The target was the ATP synthase epsilon chain from an unclassified Leptospira, a small subunit of the enzyme that makes ATP.

Target sequence: MSEATNVKTLKLSILSPERNLFTGEASSVIVPGEVGSFGIYPNHAPLIASMDVGIIQIRLLDGETIKMVVDGGFVEVKNGYVNILADSADTIDTIDAKVVEAKLAEISKEPASSHKVKEIKKAKTRILLKQN

The starting design was a 73-residue minibinder: SSVDIPVSPSEQKELVVEAIKSIGKTILERLKKAVAAGEDGKKKVKKLIKLLKKFIKMSERHLKIADKRVAKQ

Backbone model:
Amino acid sequence: MSEATNVKTLKLSILSPERNLFTGEASSVIVPGEVGSFGIYPNHAPLIASMDVGIIQIRLLDGETIKMVVDGGFVEVKNGYVNILADSADTIDTIDAKVVEAKLAEISKEPASSHKVKEIKKAKTRILLKQN
Amino acid sequence: SSVDIPVSPSEQKELVVEAIKSIGKTILERLKKAVAAGEDGKKKVKKLIKLLKKFIKMSERHLKIADKRVAKQ
């Protein structure tokens, strides 16, 4: 019988098409839902939802946190497992702030479109993560 | 760290395919419930199906590029 009888955890997997972003146990995870960020804890009810561009925050069992930007995707919760499938993602270590700021400046010159709005959000979210 | 775990391109493809299958199965189960209940929930489930189809198309492009790189090695 496992230690789970005393402490409940999530088994968390975060993938994008090209990267295995996270695999492991977590005490909770905050995800960017379409209408706002929400937390997933052990014993969370089953859920399937789409995600917006935003920041995932993972709380590890030791109390440390990991943050990453995701550019949309899906979150599925079932049987103590949380499966996240992100369109793309970045961590603090993979973000080059100068490159992102240059891209934001170029995108800002484009005509208004839904594509431009989303690209601006992706860039601004990365800048926000890099700052804290 | 357990972040950005290095895996082979073929292993990454398998992980992504299995995740797509799991999410797709869950969406289909929600559709069956919505149809049986005749509820407005069909609209929300149809949106999820549309988004998943778009995700699969995007993933196929990335997975084909990864397969091509492996074949060239």
């Amino acid at each position: 019988m496992s230690e789970a009888t005393n402490v409940k955890t999530l088994k968390l997997s975060i993938l994008s098409p090209e990267r295995n972003l996270f695999t492991g146990e977590a005490s909770s995870v905050i995800v960017p839902g379409e209408v706002g960020s929400f937390g997933i804890y052990p014993n969370h009810a089953p859920l399937i939802a789409s995600m917006d561009v935003g920041i995932i925050q993972i709380r590890l069992l030791d109390g440390e946190t990991i943050k990453m930007v995701v550019d949309g995707g899906f979150v599925e919760v079932k049987n103590g497992y949380v499966n996240i499938l992100a369109d793309s993602a970045d961590t603090i270590d993979t973000i080059d702030a100068k490159v992102v700021e240059a891209k934001l400046a170029e995108i800002s010159k484009e005509p208004a479109s839904s594509h431009k709005v989303k690209e601006i959000k992706k860039a601004k979210t990365r800048i926000l993560l890099k700052q804290n | 760290s357990s972040v950005d775990i290095p895996v082979s391109p073929s292993e990454q493809k398998e992980l992504v395919v299995e995740a797509i299958k799991s999410i797709g199965k869950t969406i289909l189960e929600r559709l069956k419930k919505a149809v049986a209940a005749g509820e407005d929930g069909k609209k929300k489930v149809k949106k999820l199906i549309k988004l998943l189809k778009k995700f699969i198309k995007m993933s196929e492009r990335h997975l084909k590029i990864a397969d091509k790189r492996v074949a060239k090695q």

The site was mostly beta strand, with a hydrophobic face formed by the target's Leu15, Ile48, Phe74 and Leu85. Polar residues bordered it, including Glu76, Asp87 and the stretch from Glu18 to Asn20. The binder laid two helices across this face and ran its N-terminal loop along the target strand around Asn20. All structures and binding effects described here were computational predictions, not experimental measurements.

The first variant changed isoleucine 23 to valine in the binder's first helix, and the modelled interaction got weaker. Ile23 had rested against the target's Ile48, Phe74, Glu76 and Leu85, whereas valine touched Asn83 and Leu85. The shorter side chain probably could not span the hydrophobic face. The starting design remained the parent sequence, the best so far and the basis for further edits.

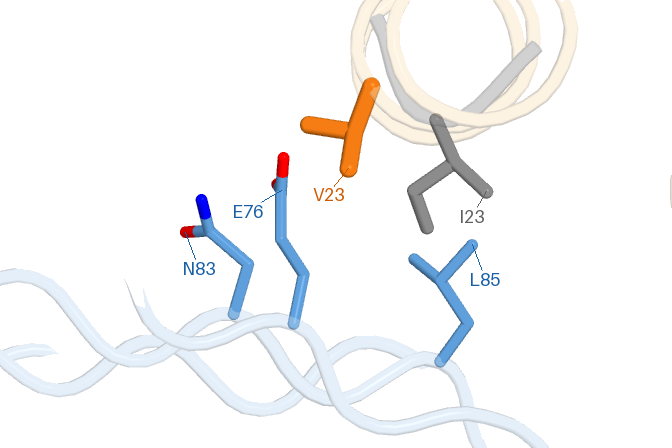
Isoleucine 23 to valine near target Glu76, Asn83 and Leu85, with the old binder laid onto the new pose, the old side chain gray, the new one orange and target residues blue. The close-ups each come from a single predicted structure, whose polar contacts are dashed; the description keeps to bonds found in a majority of the models.

Changing phenylalanine 55 to arginine, in the second helix, made the design underperform badly in silico. The ring had covered the target's Pro17, Phe74, Leu85, Ala86 and Asp87. With arginine, the binder could not be placed reliably. Burying a charge on this largely nonpolar patch was a likely cause.

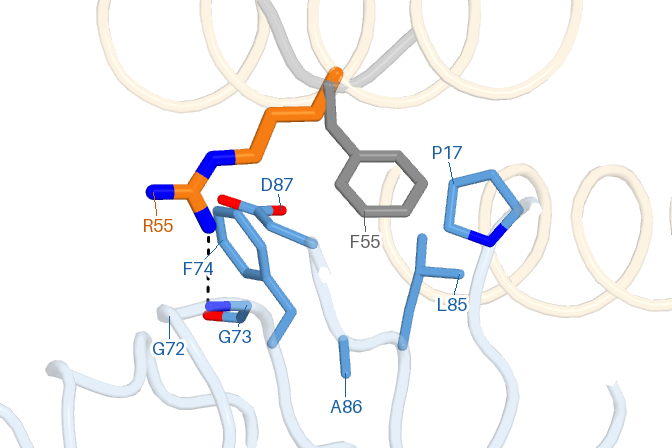
Phenylalanine 55 to arginine, with target Pro17, Phe74, Leu85 and Asp87.

Leucine 48 to methionine, earlier in that helix, left the modelled interaction about the same. Leucine had met the target's Ala49, Ser50 and Phe74, and methionine traded Ser50 for Ile48. A flexible hydrophobic chain of similar size apparently served equally well, and the parent sequence kept leucine.

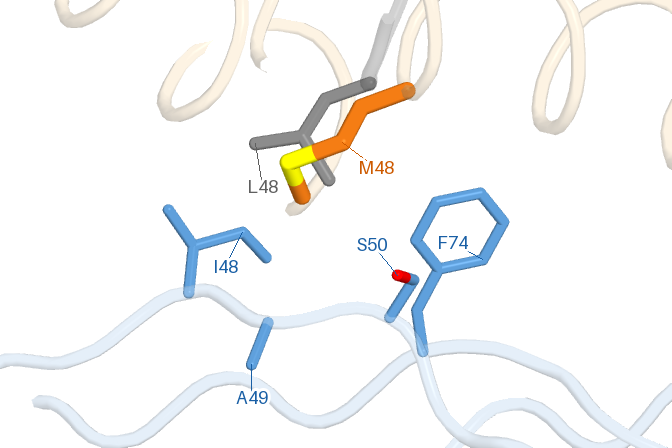
Leucine 48 to methionine, with target Ile48, Ala49, Ser50 and Phe74.

The next variant combined valine 7 to glutamine in the N-terminal loop with histidine 62 to arginine in the second helix, and it outperformed the parent sequence in silico. Gln7 leaned on the target's Asn20, as valine had. Arg62 stayed against target Pro17 and Glu18, replaced histidine's hydrogen bond to Glu18 with a salt bridge, and bonded to the backbone of Asp87. A positive charge plausibly suited this acidic rim, but neither edit was tested alone. Both were carried forward.

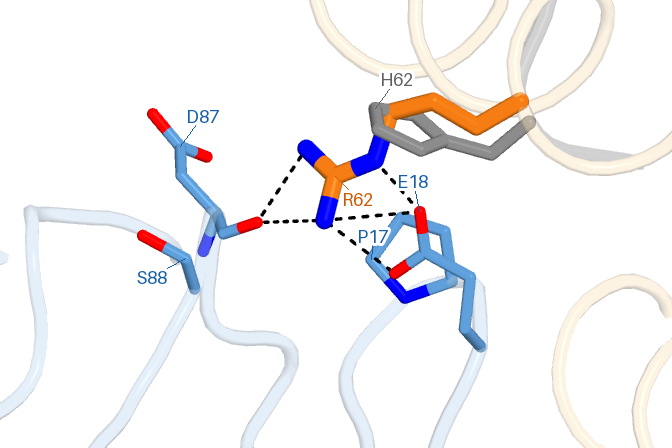
Histidine 62 to arginine, with target Pro17, Glu18 and Asp87.

With leucine 48 to phenylalanine, the modelled interaction became much weaker. The ring kept leucine's partners and added the target's Ile48, but the binder shifted. Although its Arg30 gained a salt bridge to target Glu76, its Val3 left target Ile66 and its Asp4 lost bonds to target Arg19 and Leu21. The rigid ring may have fitted only at the expense of the distant loop.

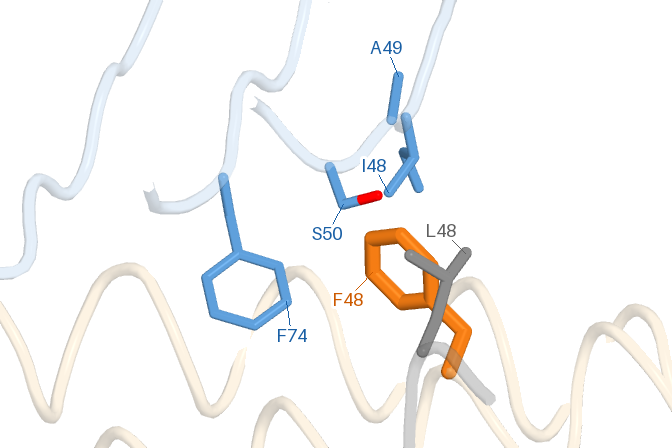
Leucine 48 to phenylalanine, with target Ile48, Ala49, Ser50 and Phe74.

Leucine 48 to isoleucine also underperformed by a wide margin in silico. Of leucine's target partners, only Phe74 remained, and the binder's Ile5 and Gln7 lost their packing against target Asn20. Taken together, the edits here suggested that shape mattered: leucine and methionine fitted, while a ring or a branch next to the backbone did not.

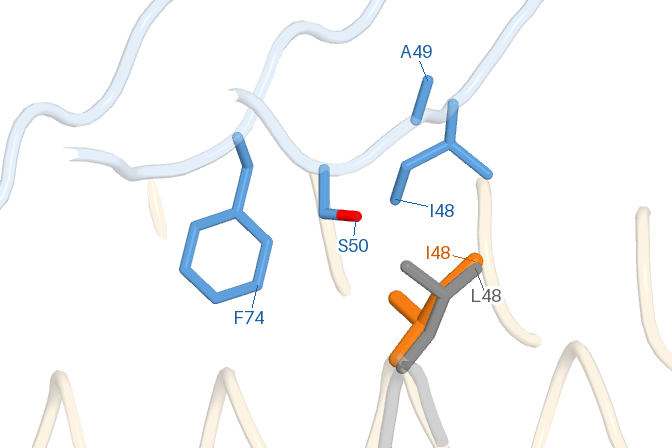
Leucine 48 to isoleucine, with target Ile48, Ala49, Ser50 and Phe74.

In the N-terminal loop, isoleucine 5 to tyrosine greatly weakened the modelled interaction. Ile5 had formed a backbone hydrogen bond with the target's Asn20 and nestled against Asn20 and Thr23. Tyrosine found no lasting contact, the binder moved, and its Val3 and Asp4 lost their holds. An aromatic side chain seemed incompatible with the loop's close pairing along the target strand.

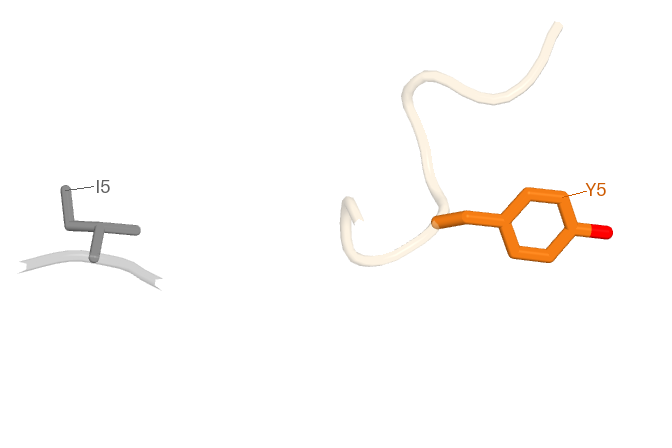
Isoleucine 5 to tyrosine, with the old binder laid onto the new pose and no target residue close enough to draw.

Isoleucine 23 to alanine produced a far weaker modelled interaction. Alanine merely grazed the target's Leu85, giving up Ile48, Phe74 and Glu76. The binder slid, bringing its Val16 onto target Leu15, Arg19 and Asn20 while loop contacts broke. As with valine, lost hydrophobic reach was the likely reason, and the larger cut cost more.

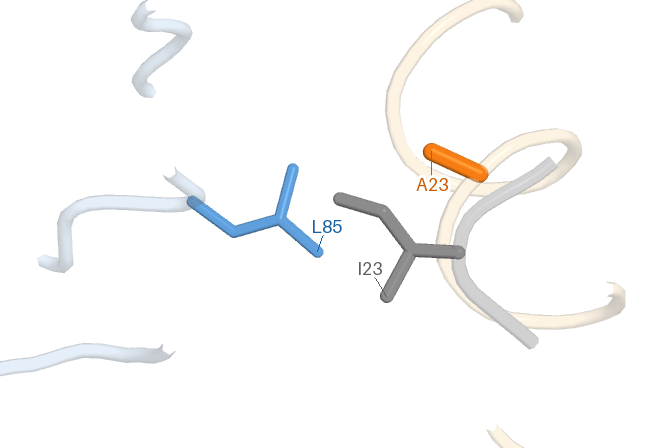
Isoleucine 23 to alanine near target Leu85, with the old binder laid onto the new pose.

One helical turn earlier, alanine 19 to methionine made the modelled interaction stronger. Alanine had reached only the target's Leu85, while methionine extended across Ser13, Leu15, Asn83, Ile84 and Leu85. It probably filled space that alanine had left empty, outweighing the binder's loss of Ile23 contacts with target Ile48, Phe74 and Leu85. Met19 joined the parent sequence.

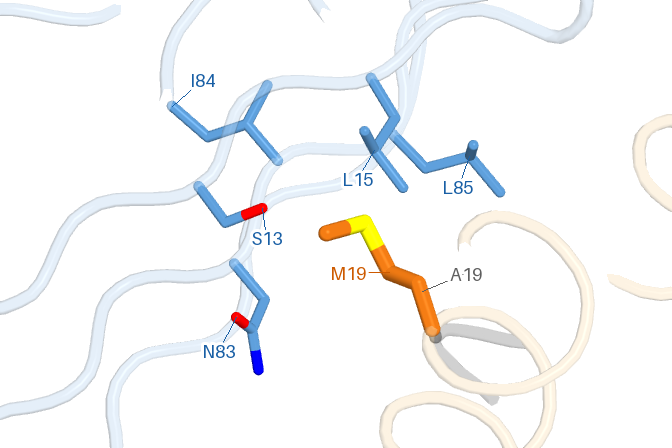
Alanine 19 to methionine, with target Ser13, Leu15, Asn83, Ile84 and Leu85.

Threonine 26 to lysine, further along the first helix, underperformed heavily in silico. Both residues touched the target's Ile48, but lysine lost threonine's hydrogen bond to Glu76 and formed no salt bridge in its place. The binder's Ser2 and Val3 also came off target Phe22. A short hydroxyl side chain apparently met Glu76 better than a long charged one.

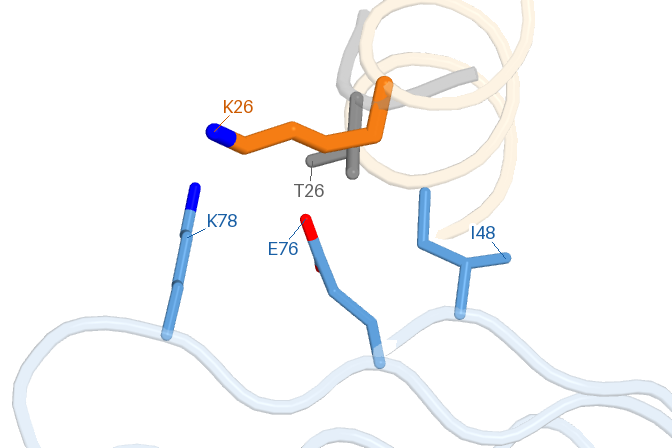
Threonine 26 to lysine, with target Ile48, Glu76 and Lys78.

When the edit was isoleucine 5 to histidine, the modelled interaction weakened sharply. Like tyrosine, histidine kept none of isoleucine's contacts with the target's Asn20 and Thr23. The binder's Ser2 lost its backbone bond to target Thr23, and its Val3 left target Phe22 and Ile66. This supported the idea that the loop needed an aliphatic residue here rather than a polar ring.

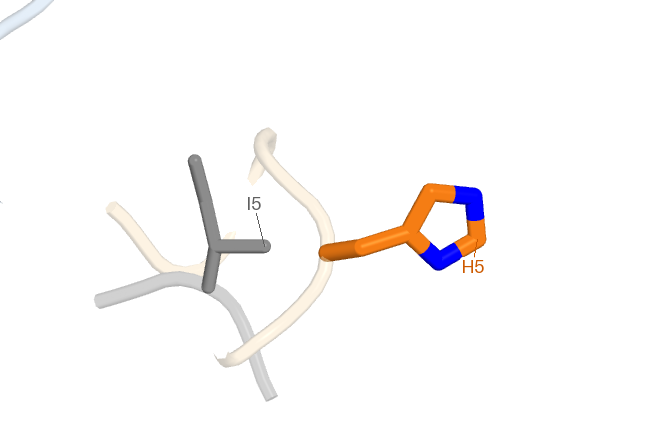
Isoleucine 5 to histidine, with the old binder laid onto the new pose and no target residue near enough to show.

Valine 3 to leucine in the loop, paired with glutamine 12 to histidine in the first helix, underperformed in silico. Leu3 kept the target's Ile66 but exchanged Phe22 for Thr91. His12 kept glutamine's hydrogen bonds to the backbone of target Ser16 and Arg19, and bonded to Pro17 instead of Asn20. The binder's Ser2 also lost its contacts with target Phe22 and Thr23. A loosened loop could explain the decline, but the two edits could not be separated.

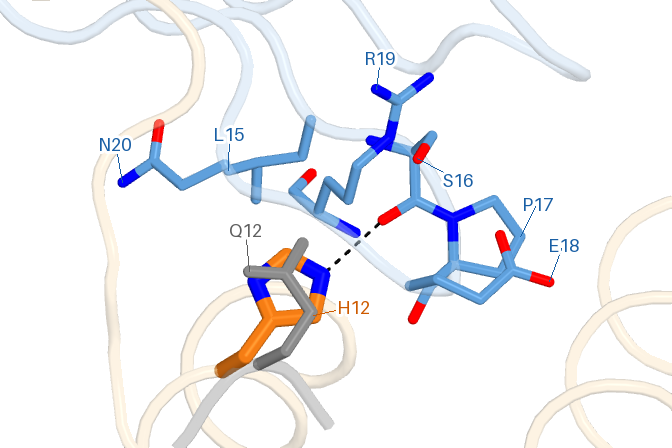
Glutamine 12 to histidine, with the target stretch from Leu15 to Asn20.

Arginine 62 to serine strengthened the modelled interaction. In the current parent sequence, Arg62 lay against the target's Pro17 and formed its salt bridge with Asp87. Serine kept only Pro17, while the binder's Ile23 regained target Phe74. The contacts did not clearly explain the gain, though a smaller residue may have let the helices settle. Ser62 was carried forward.

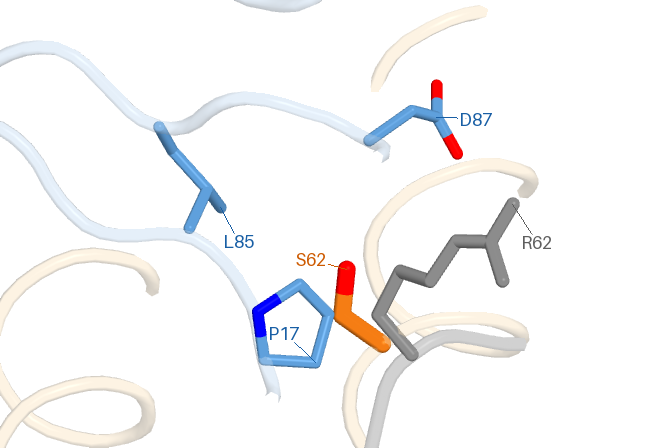
Arginine 62 to serine, with target Pro17, Leu85 and Asp87.

Isoleucine 20 to valine, in the first helix, made no appreciable difference in silico. Both side chains only brushed the target's Leu85, so there was probably little to lose. The parent sequence was retained.

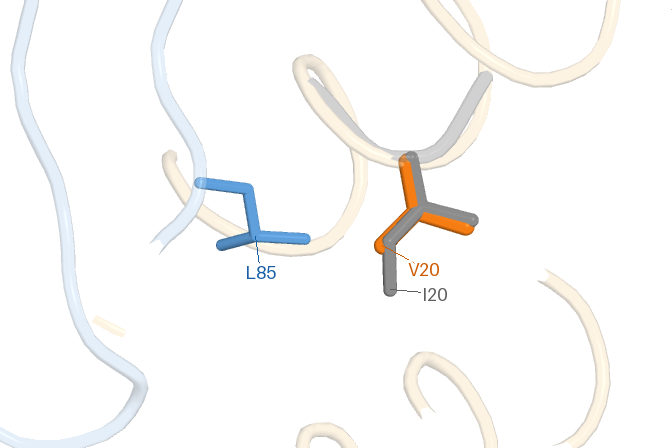
Isoleucine 20 to valine, with target Leu85.

A variant with arginine 30 to tyrosine in the first helix and arginine 69 to lysine in the second had a much weaker modelled interaction. Tyr30 still touched the target's Ile48 but lacked arginine's hydrogen bond to the Pro46 backbone. Lys69 lost both the packing and the backbone hydrogen bond that Arg69 had made with target Glu18. Arginine's long reach and multiple donors suit backbone carbonyls, but either loss, or both, could have been responsible.

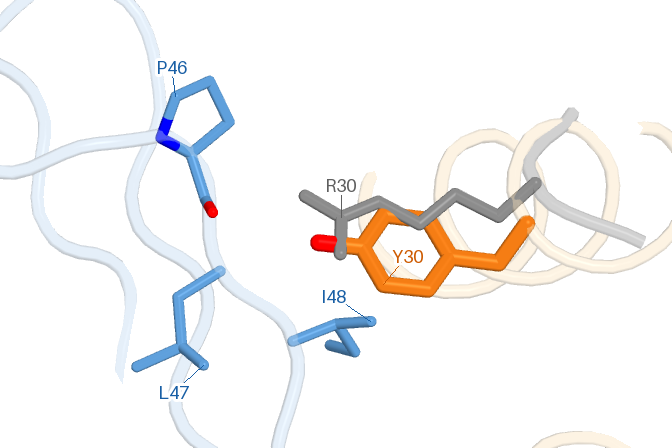
Arginine 30 to tyrosine, with target Pro46, Leu47 and Ile48.

The modelled interaction held roughly steady with serine 8 to threonine. Neither version of this loop residue made persistent contact with the target, which fitted the lack of effect. Serine stayed.

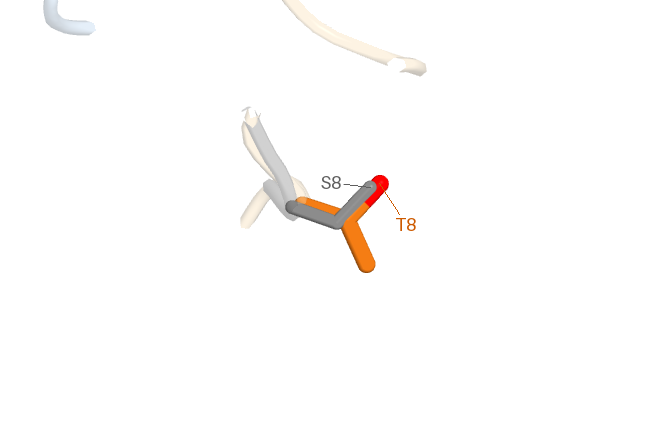
Serine 8 to threonine, with no target residue close enough to draw.

Methionine 58 to isoleucine, in the second helix, performed about as well as the parent sequence in silico. Isoleucine kept the target's Gly73 and Phe74 but no longer reached Leu85, Ala86 or Asp87. Those further contacts seemed dispensable, although the edit brought no gain and was not kept.

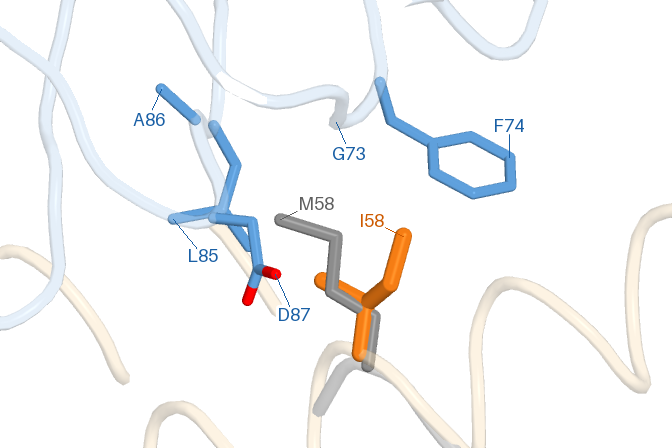
Methionine 58 to isoleucine, with target Gly73, Phe74, Leu85, Ala86 and Asp87.

After isoleucine 23 to arginine, the modelled interaction was far weaker. The binder took a different pose, in which arginine hydrogen-bonded to the target's Ser13 and touched Leu15 and Asn83 instead of Phe74 and Glu76. Since valine and alanine had also fallen short, this position appeared to need both sufficient size and nonpolar character.

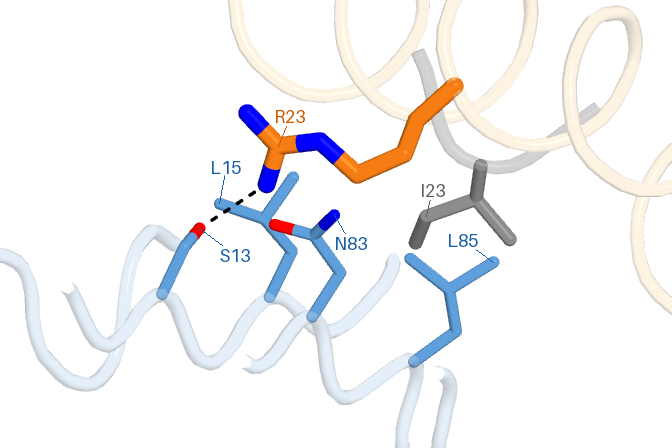
Isoleucine 23 to arginine near target Ser13, Leu15, Asn83 and Leu85, with the old binder laid onto the new pose.

Glutamine 12 to leucine left the modelled interaction essentially unchanged. Leucine gave up the hydrogen bonds to the backbone of target Ser16, Arg19 and Asn20, but lay along Pro17 through Asn20, and the binder's Gln7 gained a hydrogen bond to target Asn20. These gains may have offset the losses. Glutamine was retained.

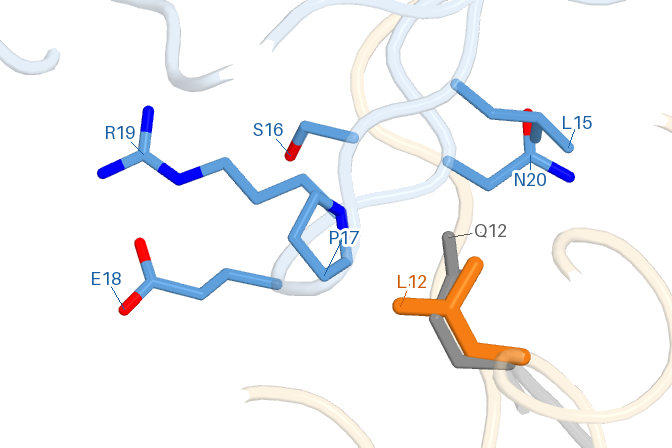
Glutamine 12 to leucine, with the target stretch from Leu15 to Asn20.

The best design carried valine 7 to glutamine, alanine 19 to methionine and histidine 62 to serine, the last by way of arginine. It far outperformed the starting design in silico, and its interface was predicted with confidence.

Final sequence: SSVDIPQSPSEQKELVVEMIKSIGKTILERLKKAVAAGEDGKKKVKKLIKLLKKFIKMSERSLKIADKRVAKQ

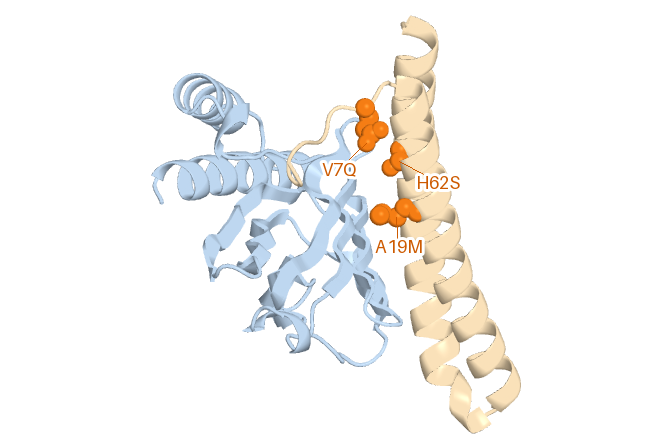
The whole final complex, with the target pale blue, the binder pale orange and side chains that differ from the start as orange spheres.

Overall, the predictions favored hydrophobic side chains fitted closely to the target's strand face. On the binder, that meant methionine at 19 reaching target Leu15 and Leu85, isoleucine at 23 and phenylalanine at 55 against target Phe74, and leucine or methionine at 48. They also favored an N-terminal loop paired with the target from Asn20 to Thr23, held by the binder's Val3, Asp4 and Ile5. At the rim, the preferred binder residues were Thr26 for target Glu76 and a small serine at 62 beside target Pro17. Arg30 and Arg69, which bonded to the target backbone, were tested only together and looked worth keeping. Binder positions 8, 12, 20 and 58 each tolerated a substitution. The predictions argued against arginine at 23 or 55, a smaller residue at 23, lysine at 26, polar rings at 5, and phenylalanine or isoleucine at 48.